Designing a minibinder against an 8-oxo-dGTP diphosphatase

The target is an 8-oxo-dGTP diphosphatase from Candidatus Ornithospirochaeta, or possibly one domain of it: MVERITTAGIAIKDGKVFVAHRIEGGALSGMWEFPGGKNRYGESEEDTLRREYLEELGIDIEVGELFTSFDFTNKDKLYHLKAYFVSHLSTSYSLSVHTETRWVTSQELEKLEMGGSDGKIRSKLVPFLLNS

The starting binder has 87 residues: MITKEEVDAMTYDELKKLIDELEDELVEIVSKVRKEGPSSFTEEDRENLKRIIYEYKLVLKRMGELFPGPKKYFPLGKEDLYKLLAQ

Backbone model:
């Protein structure tokens, strides 16, 4: 079974967290996500996040500490998800695969439609936001 | 084998899917060799690895044209892969 690392960035500002809505599917709803992407051979997880943010959002970031990690399977692949705190070094977003970005409260975050792995990040992040 | 003309016509999503497929193939070869040793590397693996490297470089060049950024993310552990091809 193929094993891959996938990354997600968690940006928090003034008690709100950054999320983005995927275009994918086009006709129906895409889902909200914590932006990130798949690690590549020879690439660090930090460089994965910097590359994905530049490609998808057009911004530079600073990568901080690991927030959470967990494994999941999809289409016979094992994914090691690594969610890092990030700081956005610009607010001039250029969206390539998202229709919209938002800074949301924990209450708003709970109401968003998210996929399985993003939902699991959310389940850990909401208590964190409420305690900080 | 994918051509430059085909790559130049791809969307960002198509390029990302192709890189994902190439990465899966690459990781499968590399992990087999690491787990089972250099003698597990077949002539078929060698031919596939040459193709993977060629196509990956072609797609990465196109991605760099569409989304300029830090070049040090070029991830093909060049020394490791070329040592494997040289055996």
């Amino acid at each position: 079974m193929v094993e891959r690392i996938t990354t997600a960035g968690i940006a928090i500002k003034d008690g709100k967290v950054f999320v983005a809505h995927r275009i994918e599917g086009g006709a129906l709803s895409g889902m909200w996500e914590f932006p990130g992407g798949k690690n590549r051979y020879g690439e660090s997880e930090e460089d994965t996040l910097r590359r994905e943010y530049l490609e998808e959002l057009g911004i530079d970031i600073e990568v901080g500490e690991l927030f959470t990690s967990f494994d999941f399977t999809n289409k016979d692949k094992l994914y090691h998800l690594k969610a890092y705190f990030v700081s956005h070094l610009s607010t001039s977003y250029s969206l390539s695969v998202h229709t919209e970005t938002r800074w949301v409260t924990s209450q708003e975050l709970e109401k968003l439609e998210m996929g399985g792995s993003d939902g699991k990040i959310r389940s850990k992040l909401v208590p964190f936001l409420l305690n900080s | 084998m994918i051509t430059k003309e085909e790559v130049d016509a791809m969307t960002y999503d198509e390029l990302k899917k192709l890189i994902d497929e190439l990465e899966d193939e690459l990781v499968e070869i590399v992990s087999k060799v690491r787990k089972e040793g250099p003698s597990s590397f077949t002539e078929e693996d060698r031919e596939n690895l040459k193709r993977i490297i060629y196509e990956y470089k072609l797609v990465l060049k196109r991605m760099g044209e569409l989304f300029p950024g830090p070049k040090k993310y070029f991830p093909l552990g060049k020394e490791d892969l070329y040592k494997l091809l040289a055996q």

The site on the target includes a helical stretch carrying D47, R50, R51, E52, L54, E55 and E56, and a loop carrying R40, Y41, G42 and E43. Strand residues R4, K38 and K77 and loop residues S96 and V97 complete the main surface. All structures and effects here come from a computer model's assessment of the interface, not from measurement.

Each trial makes replacements in the working design, the best binder so far, and is compared with it.

1. What happens with Y to L at position 12, in helix 2, and P to E at loop position 75? Predicted binding is essentially unchanged, and neither is kept. The binder's Y12 lies against target E55 and V97 and hydrogen-bonds to E55. Leucine cannot make that bond and only grazes the area, while position 75 stays off the target. A new salt bridge from binder K72 to target D47 may offset the loss.

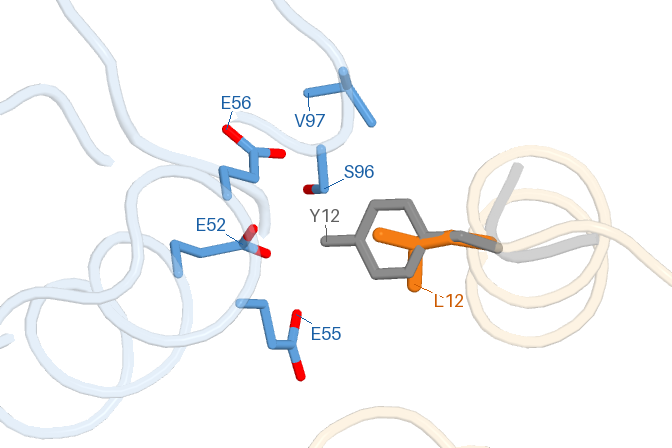
Y to L at position 12, near target E55, S96 and V97, with the old side chain gray, the new one orange and target residues blue. The close-ups each come from a single predicted structure, whose polar contacts are dashed; only those that persist from model to model count as bonds in the text.

2. How about Y to W at position 12, with G to S at loop position 77? The pair comes out behind in the prediction and is dropped. Tryptophan still rests against target E55 but loses the hydrogen bond and the V97 contact. Serine gives up glycine's light touch on target Y41, and binder L26 and L81 also leave that ring. Either replacement could be responsible.

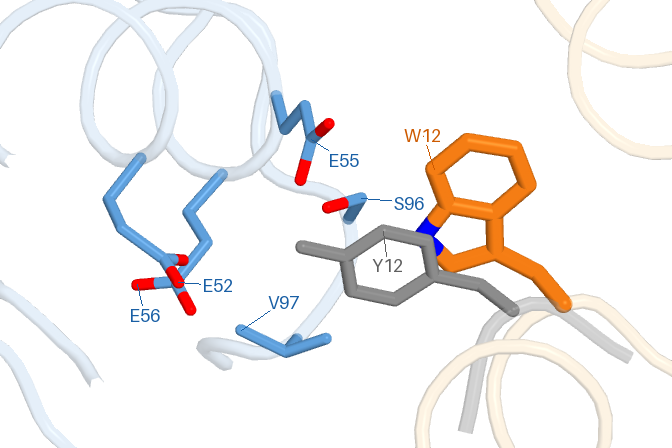
Y to W at position 12, with target E52, E55, E56, S96 and V97.

3. What do L to D at position 60, in helix 3, and G to R at loop position 69 do? The predicted effect is positive, and both enter the working design. Where leucine only brushed target R40, aspartate forms a salt bridge with it. The new arginine reaches target E55, which glycine did not, although it also approaches the positive R40. Matching opposite charges plausibly helps, but the credit cannot be divided.

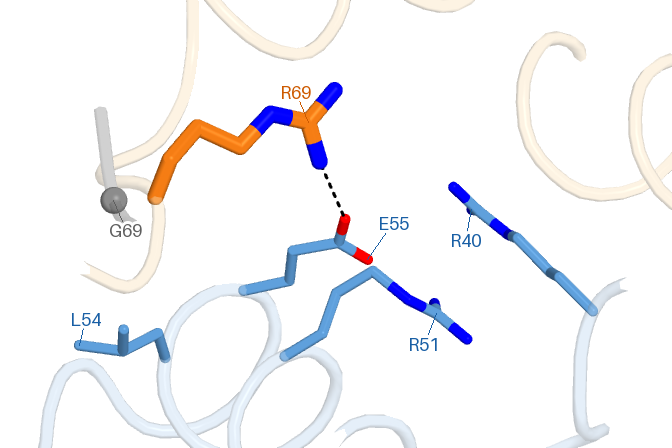
G to R at position 69, with target R40, R51, L54 and E55.

4. What follows from I to D at position 19 and V to L at position 30, both in helix 2? This design is predicted to bind far worse and is discarded. Aspartate trades isoleucine's nonpolar contact with target R40 for a salt bridge, and leucine meets target Y41 as valine did. The binder settles differently, and its Y12 loses hydrogen bonds to target E55 and E56. Burying a charge or crowding Y41 might be the cause; either way, a new salt bridge is no guarantee of a gain.

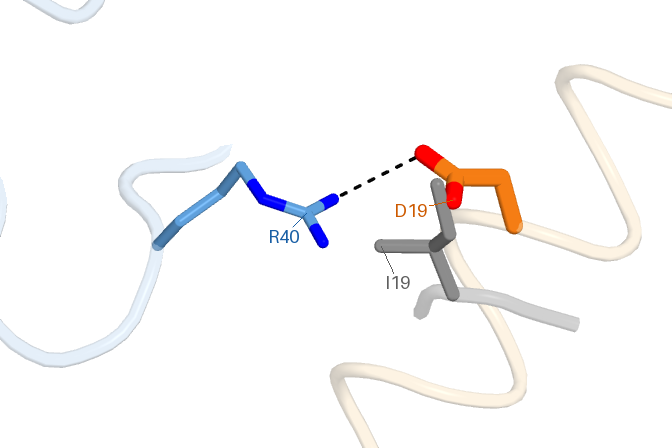
I to D at position 19, beside target R40.

5. What about F to Y at position 67 and K to R at position 78, both in the loop after helix 3? The prediction stays about level, so the working design stands. Tyrosine covers target E55 and S96 just as phenylalanine did. The lysine lay against target Y41 and G42, bonding to the G42 backbone, whereas arginine finds no lasting partner here. Meanwhile, binder R34 gains a hydrogen bond to target Y41.

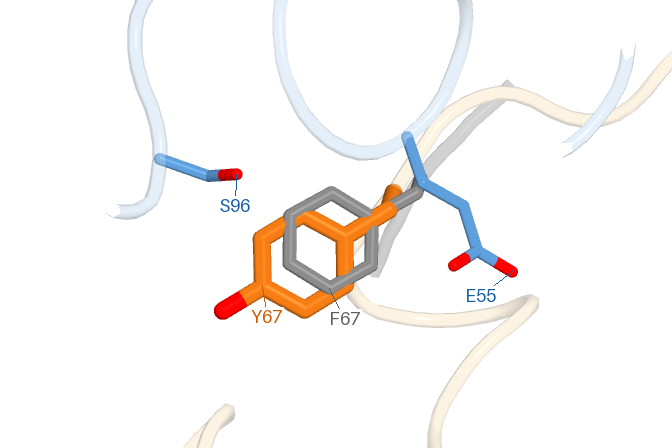
F to Y at position 67, with target E55 and S96.

6. How does the binder fare with Y to E at position 56, in helix 3, and F to Y at loop position 74? Predicted binding is improved, and both are carried forward. Glutamate turns a glancing contact with target R40 into a salt bridge, and binder E23 now pairs with R40 too. Y74 just reaches target D47, which phenylalanine did not. The acids gathering around R40 are the likelier explanation, though this trial does not separate the replacements.

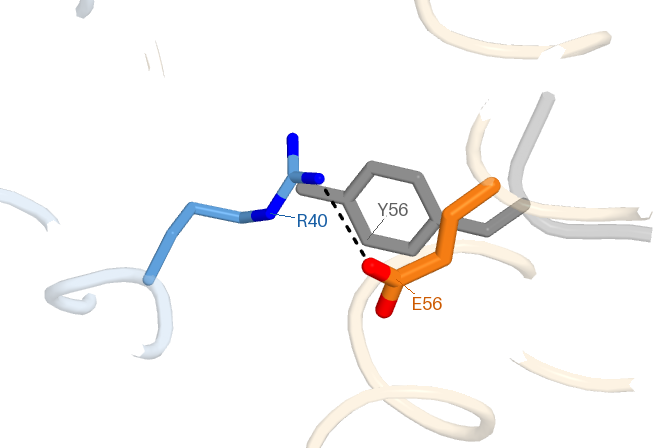
Y to E at position 56, beside target R40.

7. Do K to E at position 17, in helix 2, and K to D at position 50, in helix 3, make a difference? The predicted effect is negative, and both lysines stay. Neither position holds onto the target before or after, so direct contacts do not explain the result. Elsewhere, binder D80 loses its hold on target Y41, perhaps an indirect effect of reversing the charges.

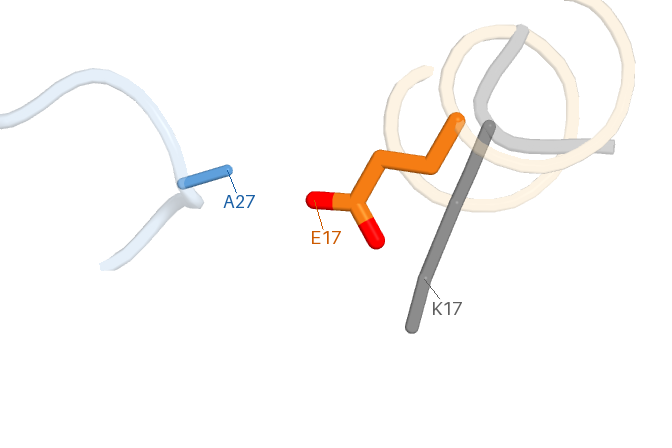
K to E at position 17, with target A27.

8. What does K to R at loop position 78 do alone? It comes out ahead in the prediction and joins the working design. By now the lysine merely sits near target R40, another positive charge. Arginine does too, but it also lies against target Y41 and hydrogen-bonds to its backbone, a role suited to its flat, donor-rich tip. It made no such contacts in trial 5, so its value seems to depend on the surrounding residues.

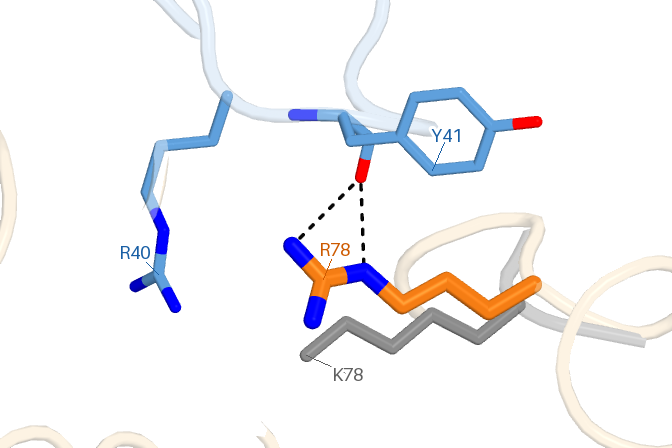
K to R at position 78, with target R40 and Y41.

9. Does D to M at position 13, in helix 2, matter? Predicted binding is about the same, and aspartate stays. Methionine makes a nonpolar contact with target V97, which aspartate only skimmed, while binder K16 switches a salt bridge from target E55 to E56. The chemistry suits valine but brings no net gain.

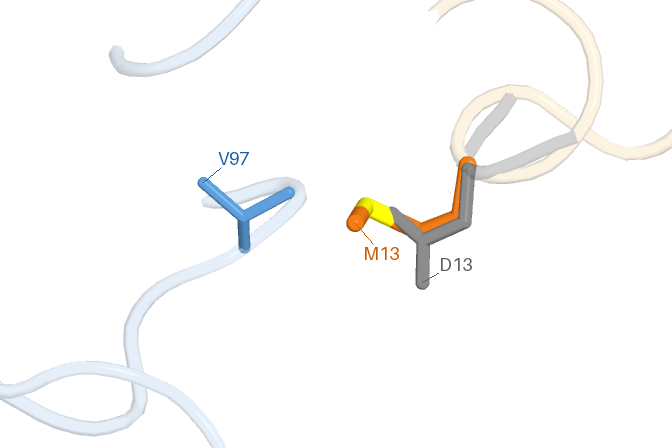
D to M at position 13, beside target V97.

10. And K to G at position 57, in helix 3? The predicted effect is neutral, and the replacement is not kept. Neither residue engages the target. Glycine generally weakens helices, but no cost shows at this interface.

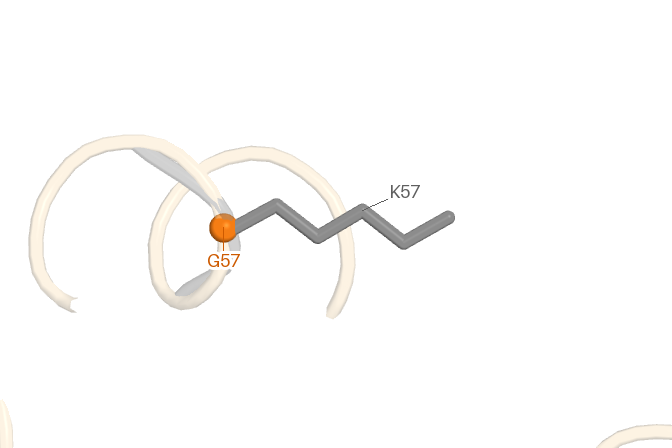
K to G at position 57, with no target residue near enough to draw.

11. What comes of N to S at position 48, in helix 3, and E to G at position 79, in helix 4? The design is predicted to bind worse and is set aside. Both positions remain off the target, yet binder P70 loses contact with target R50, and binder Y73 with target E43. The loop carrying them may be disturbed indirectly, but the contacts do not show how.

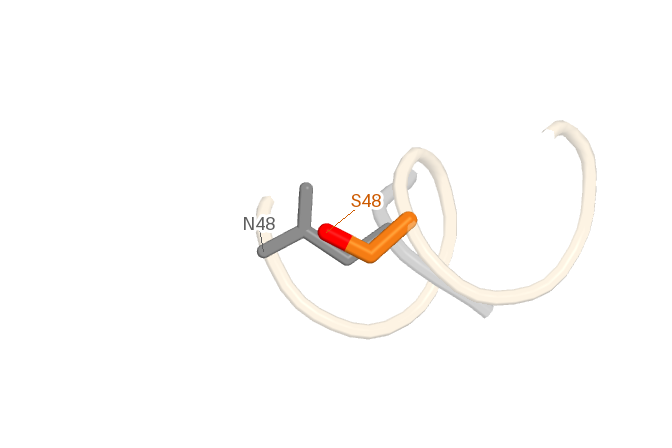
N to S at position 48, with no target residue within drawing range.

12. What is the effect of R to D at position 34, in helix 2? The prediction hardly moves, and arginine stays. Its hydrogen bond to target Y41 disappears, and the shorter aspartate supplies nothing in its place. That bond appears dispensable, perhaps because other binder residues already surround Y41.

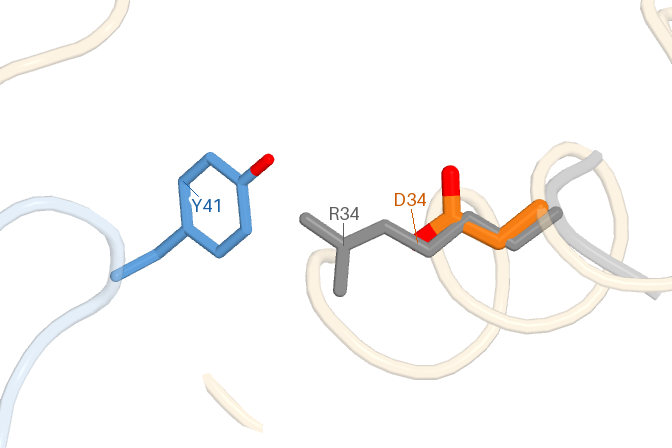
R to D at position 34, with target Y41.

13. How does D to M at position 13 fare alongside K to E at position 83, in helix 4? Predicted binding is again about unchanged, and neither is adopted. This time methionine only skims target V97, as aspartate does. Position 83 stays clear of the target with either charge.

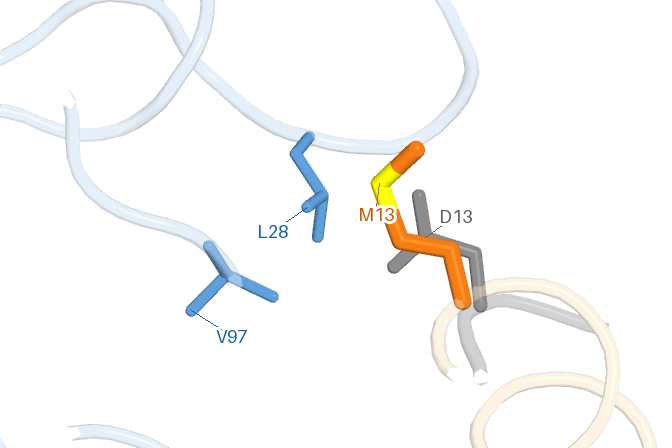
D to M at position 13, with target L28 and V97.

14. What about I to V at position 2, in the opening loop, and E to K at position 47, in helix 3? The pair draws level in the prediction and is not kept. Neither position has a lasting target contact before or after, which probably explains the indifference.

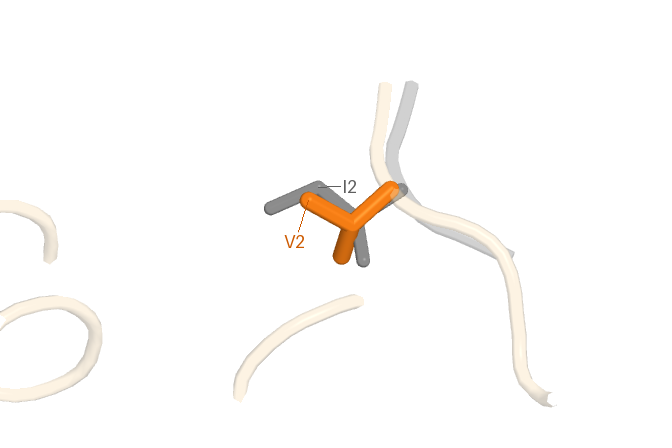
I to V at position 2, with no target residue close enough to show.

15. What happens with E to V at position 56, in helix 3? Predicted binding is reduced, so glutamate stays. Valine cannot form the salt bridge with target R40 and makes no other lasting contact, and binder E23 loses its bridge to R40 as well. This single replacement supports the inference from trial 6 that an acid suits this position.

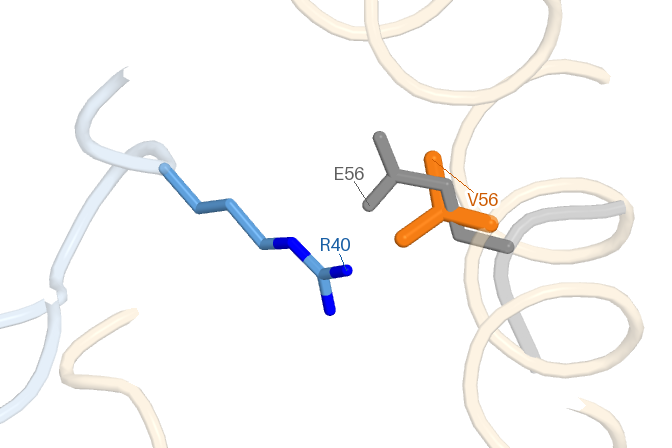
E to V at position 56, beside target R40.

16. Do P to L at position 38 and P to A at position 70, both in loops, change things? There is no clear predicted effect, and both prolines stay. Position 38 remains off the target. Alanine keeps proline's contact with target L54 but not with R50. Binder Y73 lets go of target E43 while binder R69 gains a salt bridge to target D60, so losses and gains may cancel.

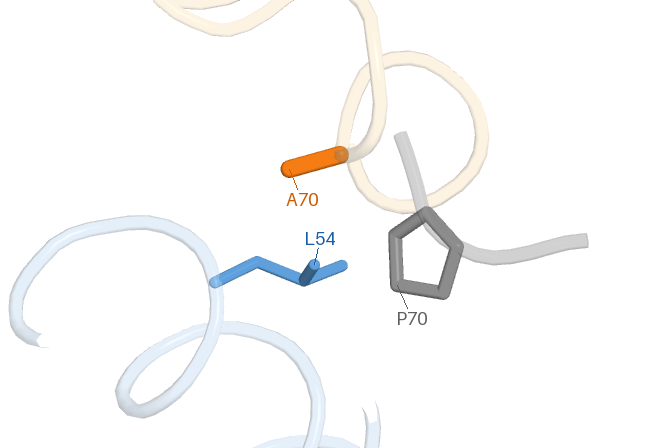
P to A at position 70, with target L54 and the old binder laid onto the new pose.

17. What does D to M at position 13 do with E to G at position 79? The predicted effect is neutral, and the working design stands. Methionine rests against target V97 as in trial 9, and position 79 stays off the target. Glycine's tolerance here casts suspicion on the serine in trial 11, although that replacement is never tried alone.

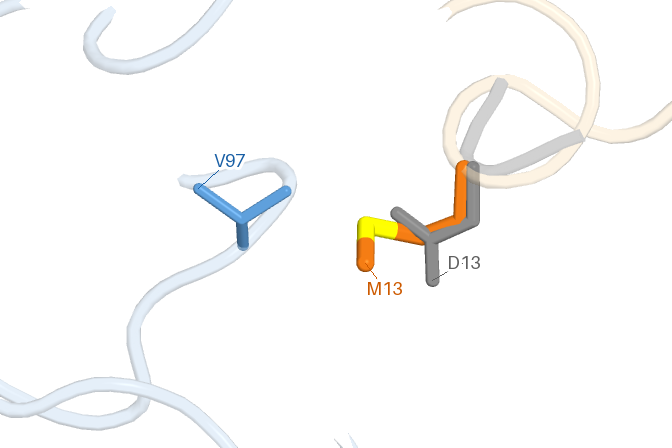
D to M at position 13, shown with target V97.

The best design is the one from trial 8, with a confidently modelled interface and far better predicted binding than the start. It carries Y to E at 56, L to D at 60, G to R at 69, F to Y at 74 and K to R at 78: MITKEEVDAMTYDELKKLIDELEDELVEIVSKVRKEGPSSFTEEDRENLKRIIYEEKLVDKRMGELFPRPKKYYPLGREDLYKLLAQ

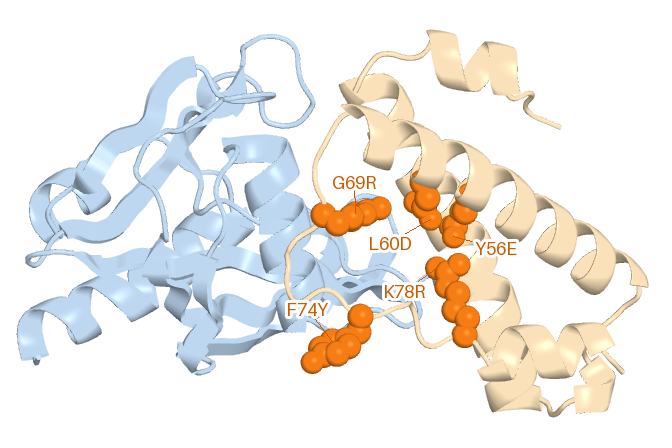
The final complex, with the target pale blue, the binder pale orange and side chains that differ from the start as orange spheres.

So what does this target want? The predictions favor acids around its R40, supplied by binder E23, E56 and D60, with the clearest evidence at position 56. Next door, target Y41 is enclosed by the binder's nonpolar L26, V30 and L81, along with D80 and R78. Arginine is favored over lysine at 78 when it can reach Y41.

The modelled interface also pairs binder D20 and D24 with the target's basic R4, K38 and K77 patch, and binder K16 with target E52 and E55, though no trial replaces those binder residues. Neither leucine nor tryptophan, each tried in a pair, improves on the tyrosine at 12 that bonds to target E55. Binder R69 and Y74 belong to favorable pairs but have no individual proof.

The predictions argue against valine at 56, aspartate at 19 combined with leucine at 30, and tryptophan at 12 combined with serine at 77. Extra nonpolar bulk at 13 earns nothing. Positions away from the target often tolerate change, but the paired replacements at 17 and 50, and at 48 and 79, show that even these can reduce predicted binding.